Antibody Fv designs against an Actinomycetes DUF2283 domain-containing protein

Target, a DUF2283 domain-containing protein from Actinomycetes: METPSGTYDAEADAAYFYVVAHIGDDEAVQQEMIDRPDGYVGLDFDRQGRLLGVEVIGARAQLRAETLNALRRIDV

Starting Fv, with its heavy chain (HC) and light chain (LC) each numbered sequentially: VH: QVQLKQSGAELVRPGASVKLSCKASGYTFTEFYMNWLKKRPGQGLEWIARINPETGKGYYNENFKDKATLTAEKSSSNVYMQLSSLTSEDSAVYFCARGSGPAGSIRFRVFGVWGTGTTVTVSS VL: DIVMTQSQKFMSTSGGDRVSITCKTSQNVSKKLAWFQQKPGQSPKLLIYSAYRRATGVSDRFTGSGSGTEFIFTISYAQSEDLADYFCHQSYSYPLTFGAGTKLELK

Folding the sequences together gives this model.
Amino acid sequence: METPSGTYDAEADAAYFYVVAHIGDDEAVQQEMIDRPDGYVGLDFDRQGRLLGVEVIGARAQLRAETLNALRRIDV
Amino acid sequence: QVQLKQSGAELVRPGASVKLSCKASGYTFTEFYMNWLKKRPGQGLEWIARINPETGKGYYNENFKDKATLTAEKSSSNVYMQLSSLTSEDSAVYFCARGSGPAGSIRFRVFGVWGTGTTVTVSS
Amino acid sequence: DIVMTQSQKFMSTSGGDRVSITCKTSQNVSKKLAWFQQKPGQSPKLLIYSAYRRATGVSDRFTGSGSGTEFIFTISYAQSEDLADYFCHQSYSYPLTFGAGTKLELK
């Protein structure tokens, strides 16, 4: 898969990558975080502990430019 | 530009209901949760509820589940909050605020865009 | 519910000084902690999110630090336009909760 399904919010400098096709209301109930010098990487899990998606805060510093540029913009 | 425009001040009697509106513009309305918050003088903000504007599904603070009902109208990019059985405890400024990130996740974390606020005064 | 505690209800400044406001949380919120400024009659304004990141257009005089359960908000050189109410907010879990605020006043 060359381009992951995801979004980018430039105001927050936050990217989100979907591991599943759709995350429903109230499905993501826990996040595990990996601290980074320029932000963090968060892993979202459902009630059964299965991975739903990946949040990247500080996305400009932590993602390759081509990956970031391929994401759908949601900020405006 | 992103804007949230709220309806005007309300003066209401105890026991009545009121419906507040929040009109969104400048962004894709269905991509973000909309939240409602309460601010009473001398007290901190209280989160009331949020709504997914795409599905109309709300998720409520337990303290407000019998007080507030949120609805969304996609055609006009409006979110509404109805407050029922009003008492003096409901006198407050009410804000709508846009969350960020995809709907349906705990990533809902940042209130970067706020409405102008609607003052509700409940008087006998 | 995650309780947000700002033990300082009031802080005073004579201008130009460093002001630090503390927020403690009853549970680990990781870095899902934000700081808001609110002036009378206005909507809240986001200053800091993710514990330490400044929102767009926010002066570098405002900084945030901490993780887990203890967080600090700092104004490096307090100015008259900084007289306001400041409160923390956790976005880690529902219900979303806020600190009661710390009012920055002129000495």

All structures and binding changes here are computed predictions rather than measurements.

Trial 1. With HC G26S introduced, predicted affinity for the target holds steady. In CDR-H1, the glycine only grazes target V76, and the serine only grazes target E11 and D75. Neither makes a real contact, so the starting design remains the template, the running best on which each trial is built.

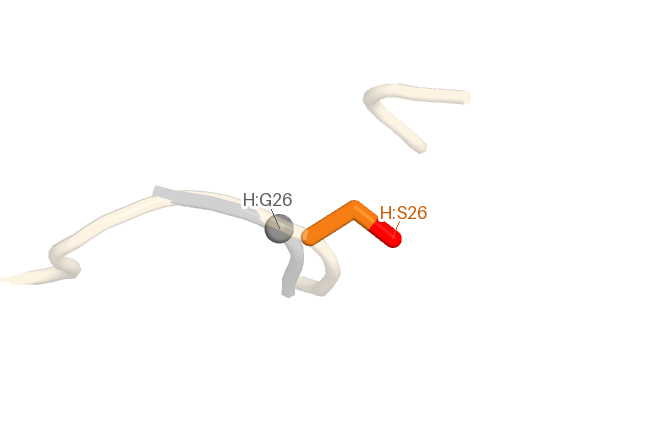
HC G26S, with the old binder overlaid on the new pose and no target residue near enough to draw; close-ups show old side chains in gray, new ones in orange and target residues in blue. Each close-up shows one of several predicted models, with close polar atoms joined by dashes; only those that persist from model to model count as bonds in the text.

Trial 2. Under HC G104A + HC R109G + LC Y52E, predicted binding is essentially unaffected. In CDR-H3, G104 brushes target I23 and A28, whereas the alanine's methyl group rests against target Y16. HC 109 and LC 52 have no consistent target contact before or after, which may be why such drastic swaps are tolerated. The template is unchanged.

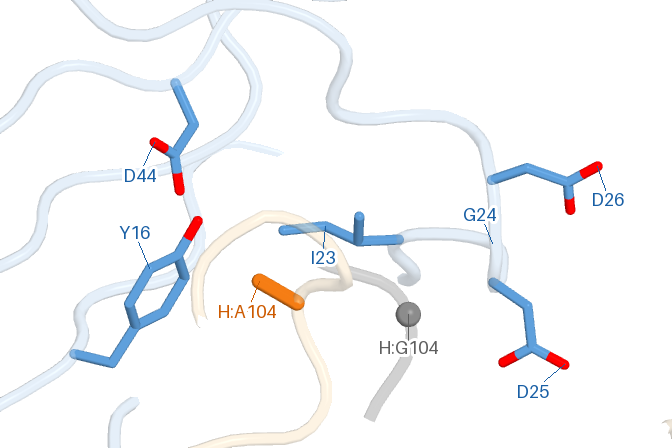
HC G104A among target Y16, I23, G24, D25, D26 and D44.

Trial 3. The LC S50V variant is predicted to be a much stronger binder than the template. The CDR-L2 serine has no lasting contact, but valine packs against target Y40. Elsewhere, HC F32 gains packing on target D9 and D75, and HC F108 on target I57, while HC I106 lets go of target Q30 and Q31. A compact nonpolar side chain suits an aromatic ring better than a hydroxyl does, and it probably helps seat the rest of the Fv. This becomes the template.

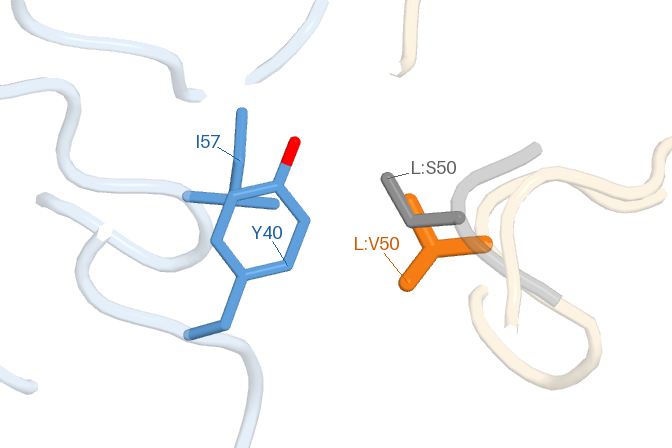
LC S50V beside target Y40 and I57.

Trial 4. When HC T28S + HC F32Y + HC S105T is introduced, the modelled complex is tighter. In CDR-H1, S28 retains the threonine's hydrogen bonds to the backbone of target V76, and adds packing and a backbone-to-backbone bond with target I74. Y32 preserves the phenylalanine's packing on target D9, I74 and D75, and now also hydrogen-bonds to D9 and the D75 backbone, as its added hydroxyl would allow. In CDR-H3, T105 reaches target Y16 where serine had no stable contact, and HC I106 recovers target Q30. Any of the swaps could contribute, and all are carried forward.

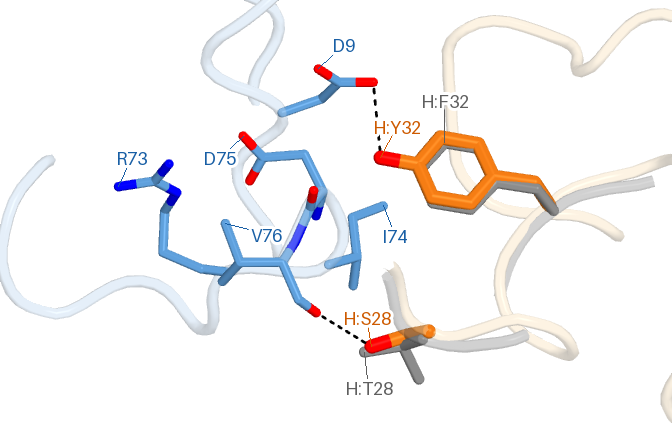
HC F32Y and HC T28S with target D9 and the stretch from R73 to V76.

Trial 5. If HC R98L + HC G104N + HC I106V is made, the binder is expected to bind much worse. All these sites are in CDR-H3. I106 lies across target A28, V29, Q30, Q31 and D44, but the valine merely skims target A14 and Y16. Position 104 moves from the edge of target I23, G24, D25 and A28 onto I74, and L98 loses the arginine's faint contact with target D9 and D75. The pose shifts, and although LC V50 picks up target I57, HC S28 loses its backbone pairing with target I74 and V76. The loop seems to fit differently, but no single swap can be blamed. The template stays.

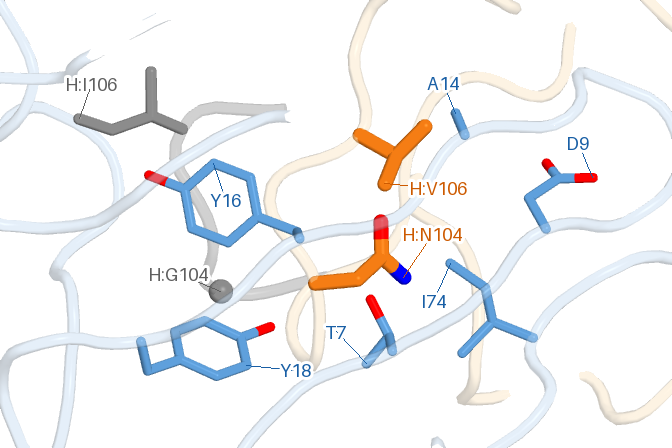
HC I106V and HC G104N near target T7, D9, A14, Y16, Y18 and I74, with the old binder overlaid on the new pose.

Trial 6. With HC I106P introduced, computed affinity stays about level. Of the isoleucine's broad target patch, proline keeps only A28. HC R109 gains packing on target E55, while HC S28 loses contacts with target I74 and V76. The contacts do not explain why this costs so little, but isoleucine appears to be replaceable here. The swap is not kept.

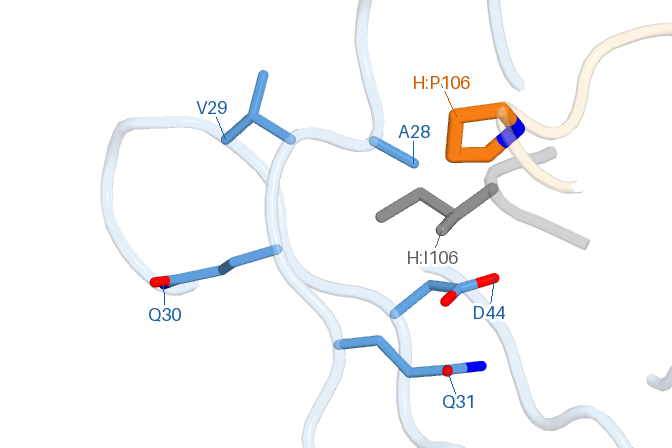
HC I106P with target A28, V29, Q30, Q31 and D44.

Trial 7. Under HC Y32R + HC R107W + LC K31N, predicted binding is about the same. R32 replaces the tyrosine's hydrogen bond to target D9 with a salt bridge and still packs on target I74. W107 gives up the arginine's salt bridge to target E55 but lies against E55 and I57. In CDR-L1, N31 trades a salt bridge with target D35 for packing on target M33. HC R98 and LC K32 gain hydrogen bonds, while HC S28 loses its backbone pairing. Gains and losses plausibly cancel, and the template stands.

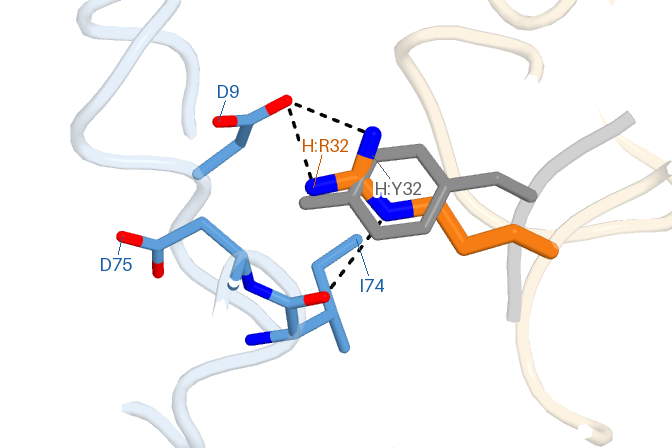
HC Y32R with target D9, I74 and D75.

Trial 8. The LC V50S variant is a far weaker predicted binder than the template. Valine packs on target Y40, whereas the restored serine hardly reaches Y40 or I57. Together with trial 3, this isolates the position in both directions and points to nonpolar contact with Y40 as the likely cause. V50 stays.

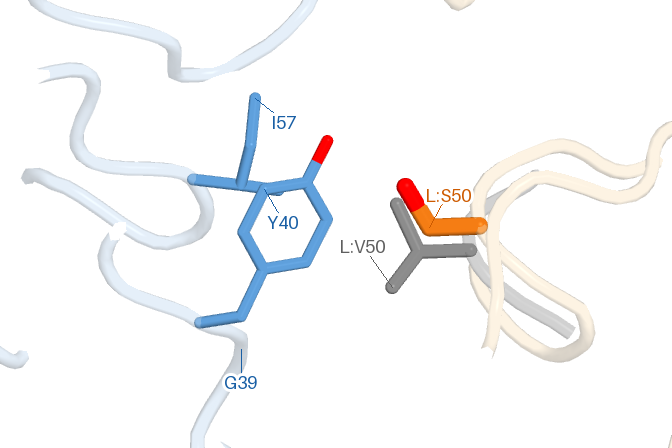
LC V50S near target G39, Y40 and I57.

Trial 9. When HC R107K is introduced, the modelled complex is about as tight as before. Arginine packs on target E55 and forms a salt bridge with it. Lysine keeps the charge but finds no steady partner, and HC S28 gains a hydrogen bond to the target I74 backbone. As trial 7 also suggests, the E55 salt bridge seems dispensable in this template, which is retained.

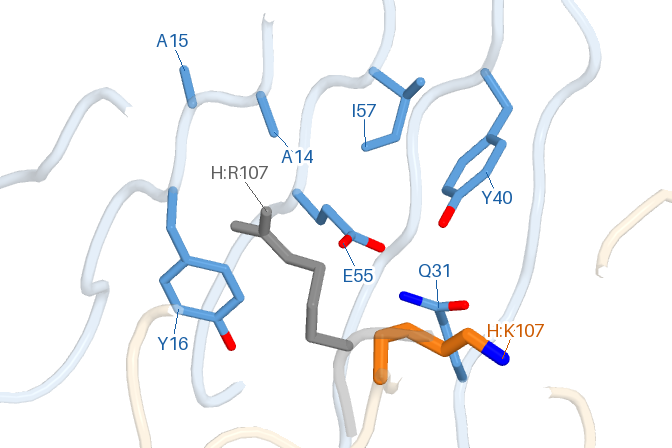
HC R107K with target E55, I57 and nearby residues including Y16, Q31 and Y40.

Trial 10. If HC R50H + HC S100G + LC Y52W is made, the binder is expected to bind about equally well. HC R50 in CDR-H2 and HC S100 in CDR-H3 have only glancing contacts, with target D26 and with target D9 and A12 respectively, so their replacements give up little. LC Y52 packs on target D38 and hydrogen-bonds to the G39 backbone; tryptophan drops that bond but covers both residues. New contacts from HC A103 to target Y16 and LC T56 to target E11 may offset backbone bonds lost by HC S28 and Y32. Nothing is carried forward.

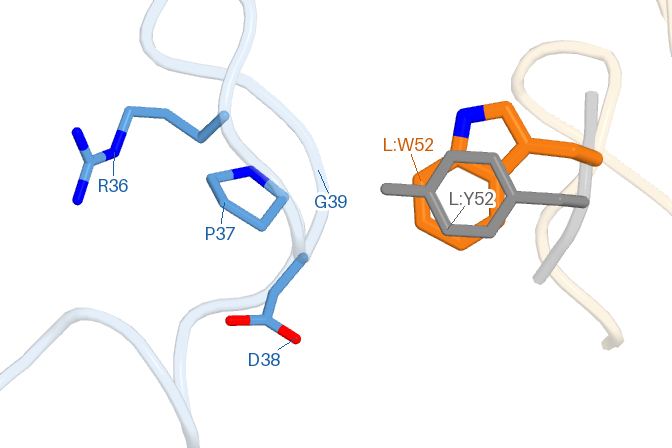
LC Y52W against target R36, P37, D38 and G39.

Trial 11. With HC Y33D + HC K57N + HC F108S introduced, predicted affinity rises sharply. In CDR-H2, K57 packs on target D25 and forms a salt bridge with D26, whereas N57 hydrogen-bonds to D25. HC Y33 had a hydrogen bond to target D25 and HC F108 packed on target I57, yet neither replacement holds a contact. The pose shifts: HC R50 now packs on target D25 and bonds to its backbone, and the HC I106 backbone bonds to target D44, while HC Y32 releases target D75 and HC N52 stops packing on D25. Removing bulky rings may let the loops settle more favorably, though the swaps are not tested separately. This is the new template.

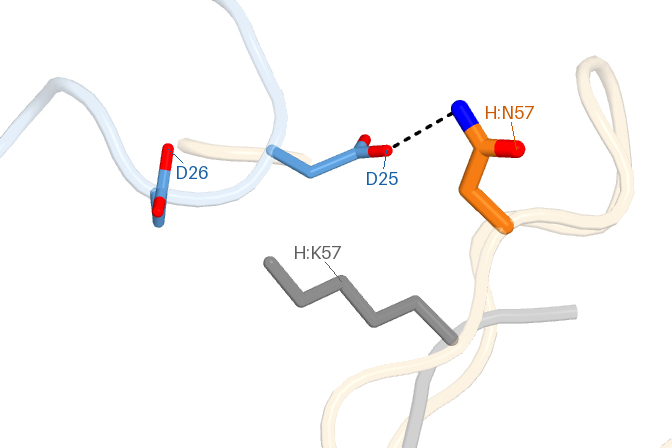
HC K57N with target D25 and D26.

Trial 12. Under HC Y27L + HC Y32L + HC N57E, predicted binding is worse. In CDR-H1, Y27 packs on target D75, but L27 just brushes V76. L32 cannot make the tyrosine's hydrogen bond to target D9 and scarcely meets I74. E57 puts a negative charge beside target D25, where asparagine offered a hydrogen bond. Also lost are the HC N52 bond to D25, the HC R98 salt bridge to D9 and the HC S28 pairing with I74. Repulsion and a looser CDR-H1 could both matter, and the template is kept.

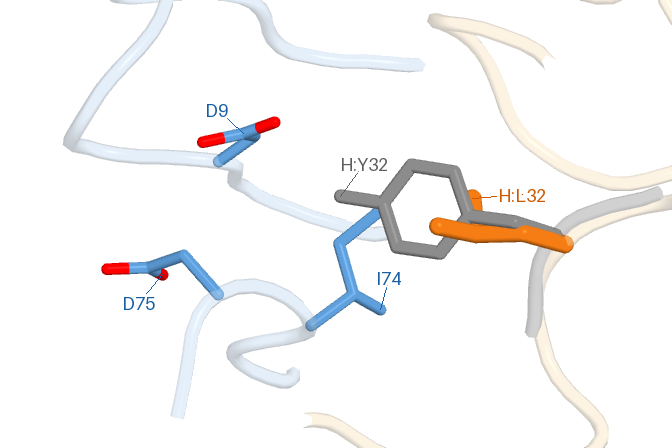
HC Y32L with target D9, I74 and D75.

Trial 13. The HC G104R + HC T105P + LC R53M variant is predicted to be a much weaker binder than the template. In CDR-L2, R53 packs on target Y40 and I57, while methionine only skirts target D38, G39, I57 and G58. P105 still packs on target Y16, and R104 is nearly as detached as the glycine, just grazing target D25. The pose shifts, with HC Y32 gaining contacts but HC Y27 and S28 losing their hold on target D75 and I74. A reshaped CDR-H3 or the lost CDR-L2 packing could be responsible. These swaps are dropped.

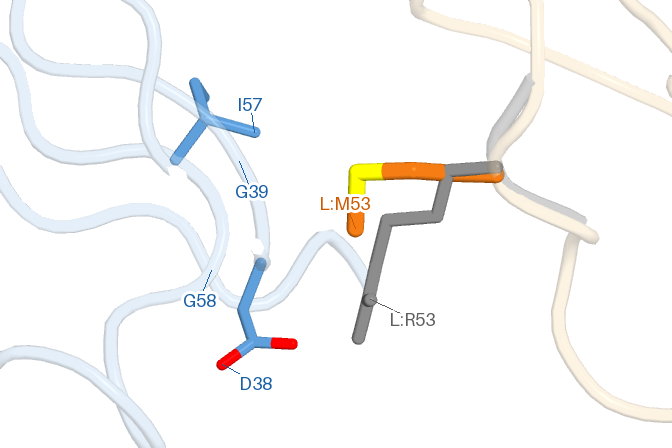
LC R53M near target D38, G39, I57 and G58, with the old binder overlaid on the new pose.

Trial 14. When HC Y32A + HC R107E + LC Y52V is introduced, the modelled complex is far weaker. A32 loses the tyrosine's hold on target D9 and I74. E107 packs on target Y16 and E55 and hydrogen-bonds to Q31, but it replaces a salt bridge with a negative charge close to target D44 and E55. LC V52 loses the tyrosine's packing on target M33 and hydrogen bond to D35. The pose shifts, and HC S28 loses contacts with target I74 and V76. Repulsion at 107 may cost more than merely losing the salt bridge, but the missing tyrosines cloud that reading. The template is unchanged.

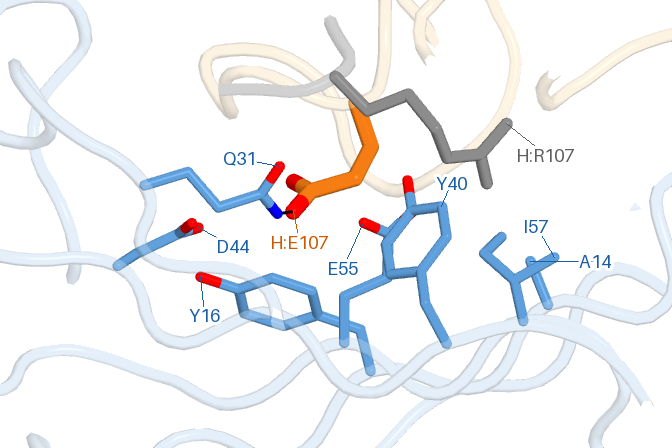
HC R107E with target D44, E55 and nearby residues including Y16, Q31 and I57.

Trial 15. If HC T105L is made, the binder is expected to bind worse. Leucine packs on target Y16 just as threonine does, yet the pose shifts. As in trial 13, HC Y32 gains contacts while HC Y27 leaves target D75 and HC S28 leaves I74. The local contact does not explain the drop; perhaps threonine's compact shape holds CDR-H3 in a position that suits the rest of the interface. T105 stays.

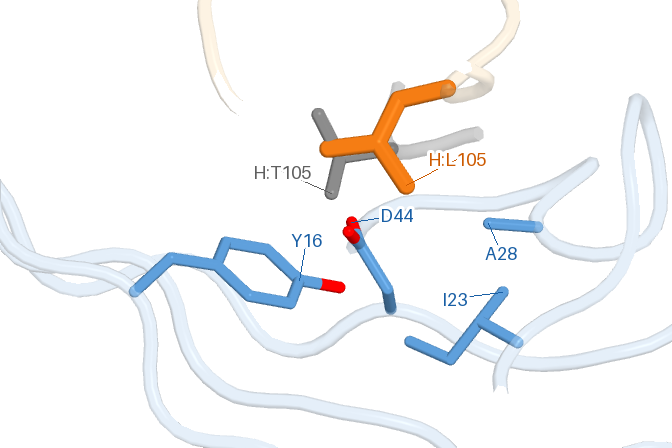
HC T105L with target Y16, I23, A28 and D44.

The best design overall comes from trial 11 and is predicted to bind far better than the start, with a confidently modelled interface. It carries HC T28S + HC F32Y + HC Y33D + HC K57N + HC S105T + HC F108S + LC S50V.

Final sequence: VH: QVQLKQSGAELVRPGASVKLSCKASGYSFTEYDMNWLKKRPGQGLEWIARINPETGNGYYNENFKDKATLTAEKSSSNVYMQLSSLTSEDSAVYFCARGSGPAGTIRSRVFGVWGTGTTVTVSS VL: DIVMTQSQKFMSTSGGDRVSITCKTSQNVSKKLAWFQQKPGQSPKLLIYVAYRRATGVSDRFTGSGSGTEFIFTISYAQSEDLADYFCHQSYSYPLTFGAGTKLELK

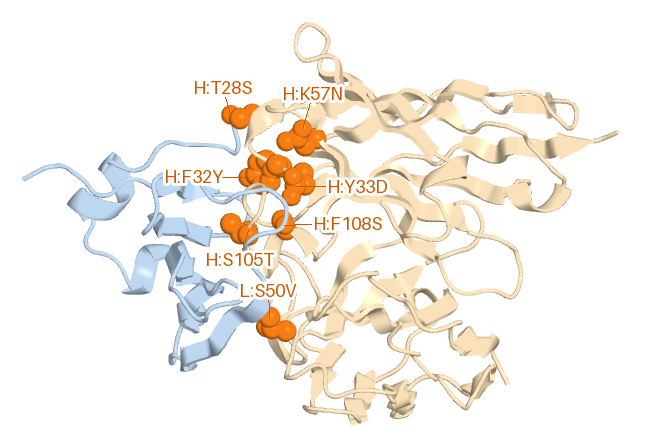
The final complex, with the target in pale blue, the binder in pale orange and side chains that differ from the start as orange spheres.

What the predictions favor most clearly is a compact nonpolar side chain, valine, at LC 50 against target Y40. Around it, LC Y49, Y52 and R53 extend the packing over target M33, Y40 and I57. At the target's C-terminus, the favored CDR-H1 has HC S28 pairing with the backbone of I74 and V76, HC Y27 on D75, and HC E31 in a salt bridge with R72. HC 32 appears to want a large side chain that covers target I74 and can bond to D9, such as tyrosine or possibly arginine.

Target D25 is best met by hydrogen-bond donors, here HC R50, N52 and N57, in a pose that arrives along with smaller residues at HC 33 and 108. In CDR-H3, the predictions prefer threonine to leucine at HC 105 against target Y16. HC I106 and R107 make many contacts, yet proline and lysine respectively are tolerated in an earlier template.

The clearest things to avoid are serine at LC 50 and leucine at HC 105. On the weaker evidence of combined swaps, the predictions also disfavor leucine or alanine at HC 32, residues larger than alanine at HC 104, and acidic side chains at HC 57 or 107, where they face target D25, D44 and E55.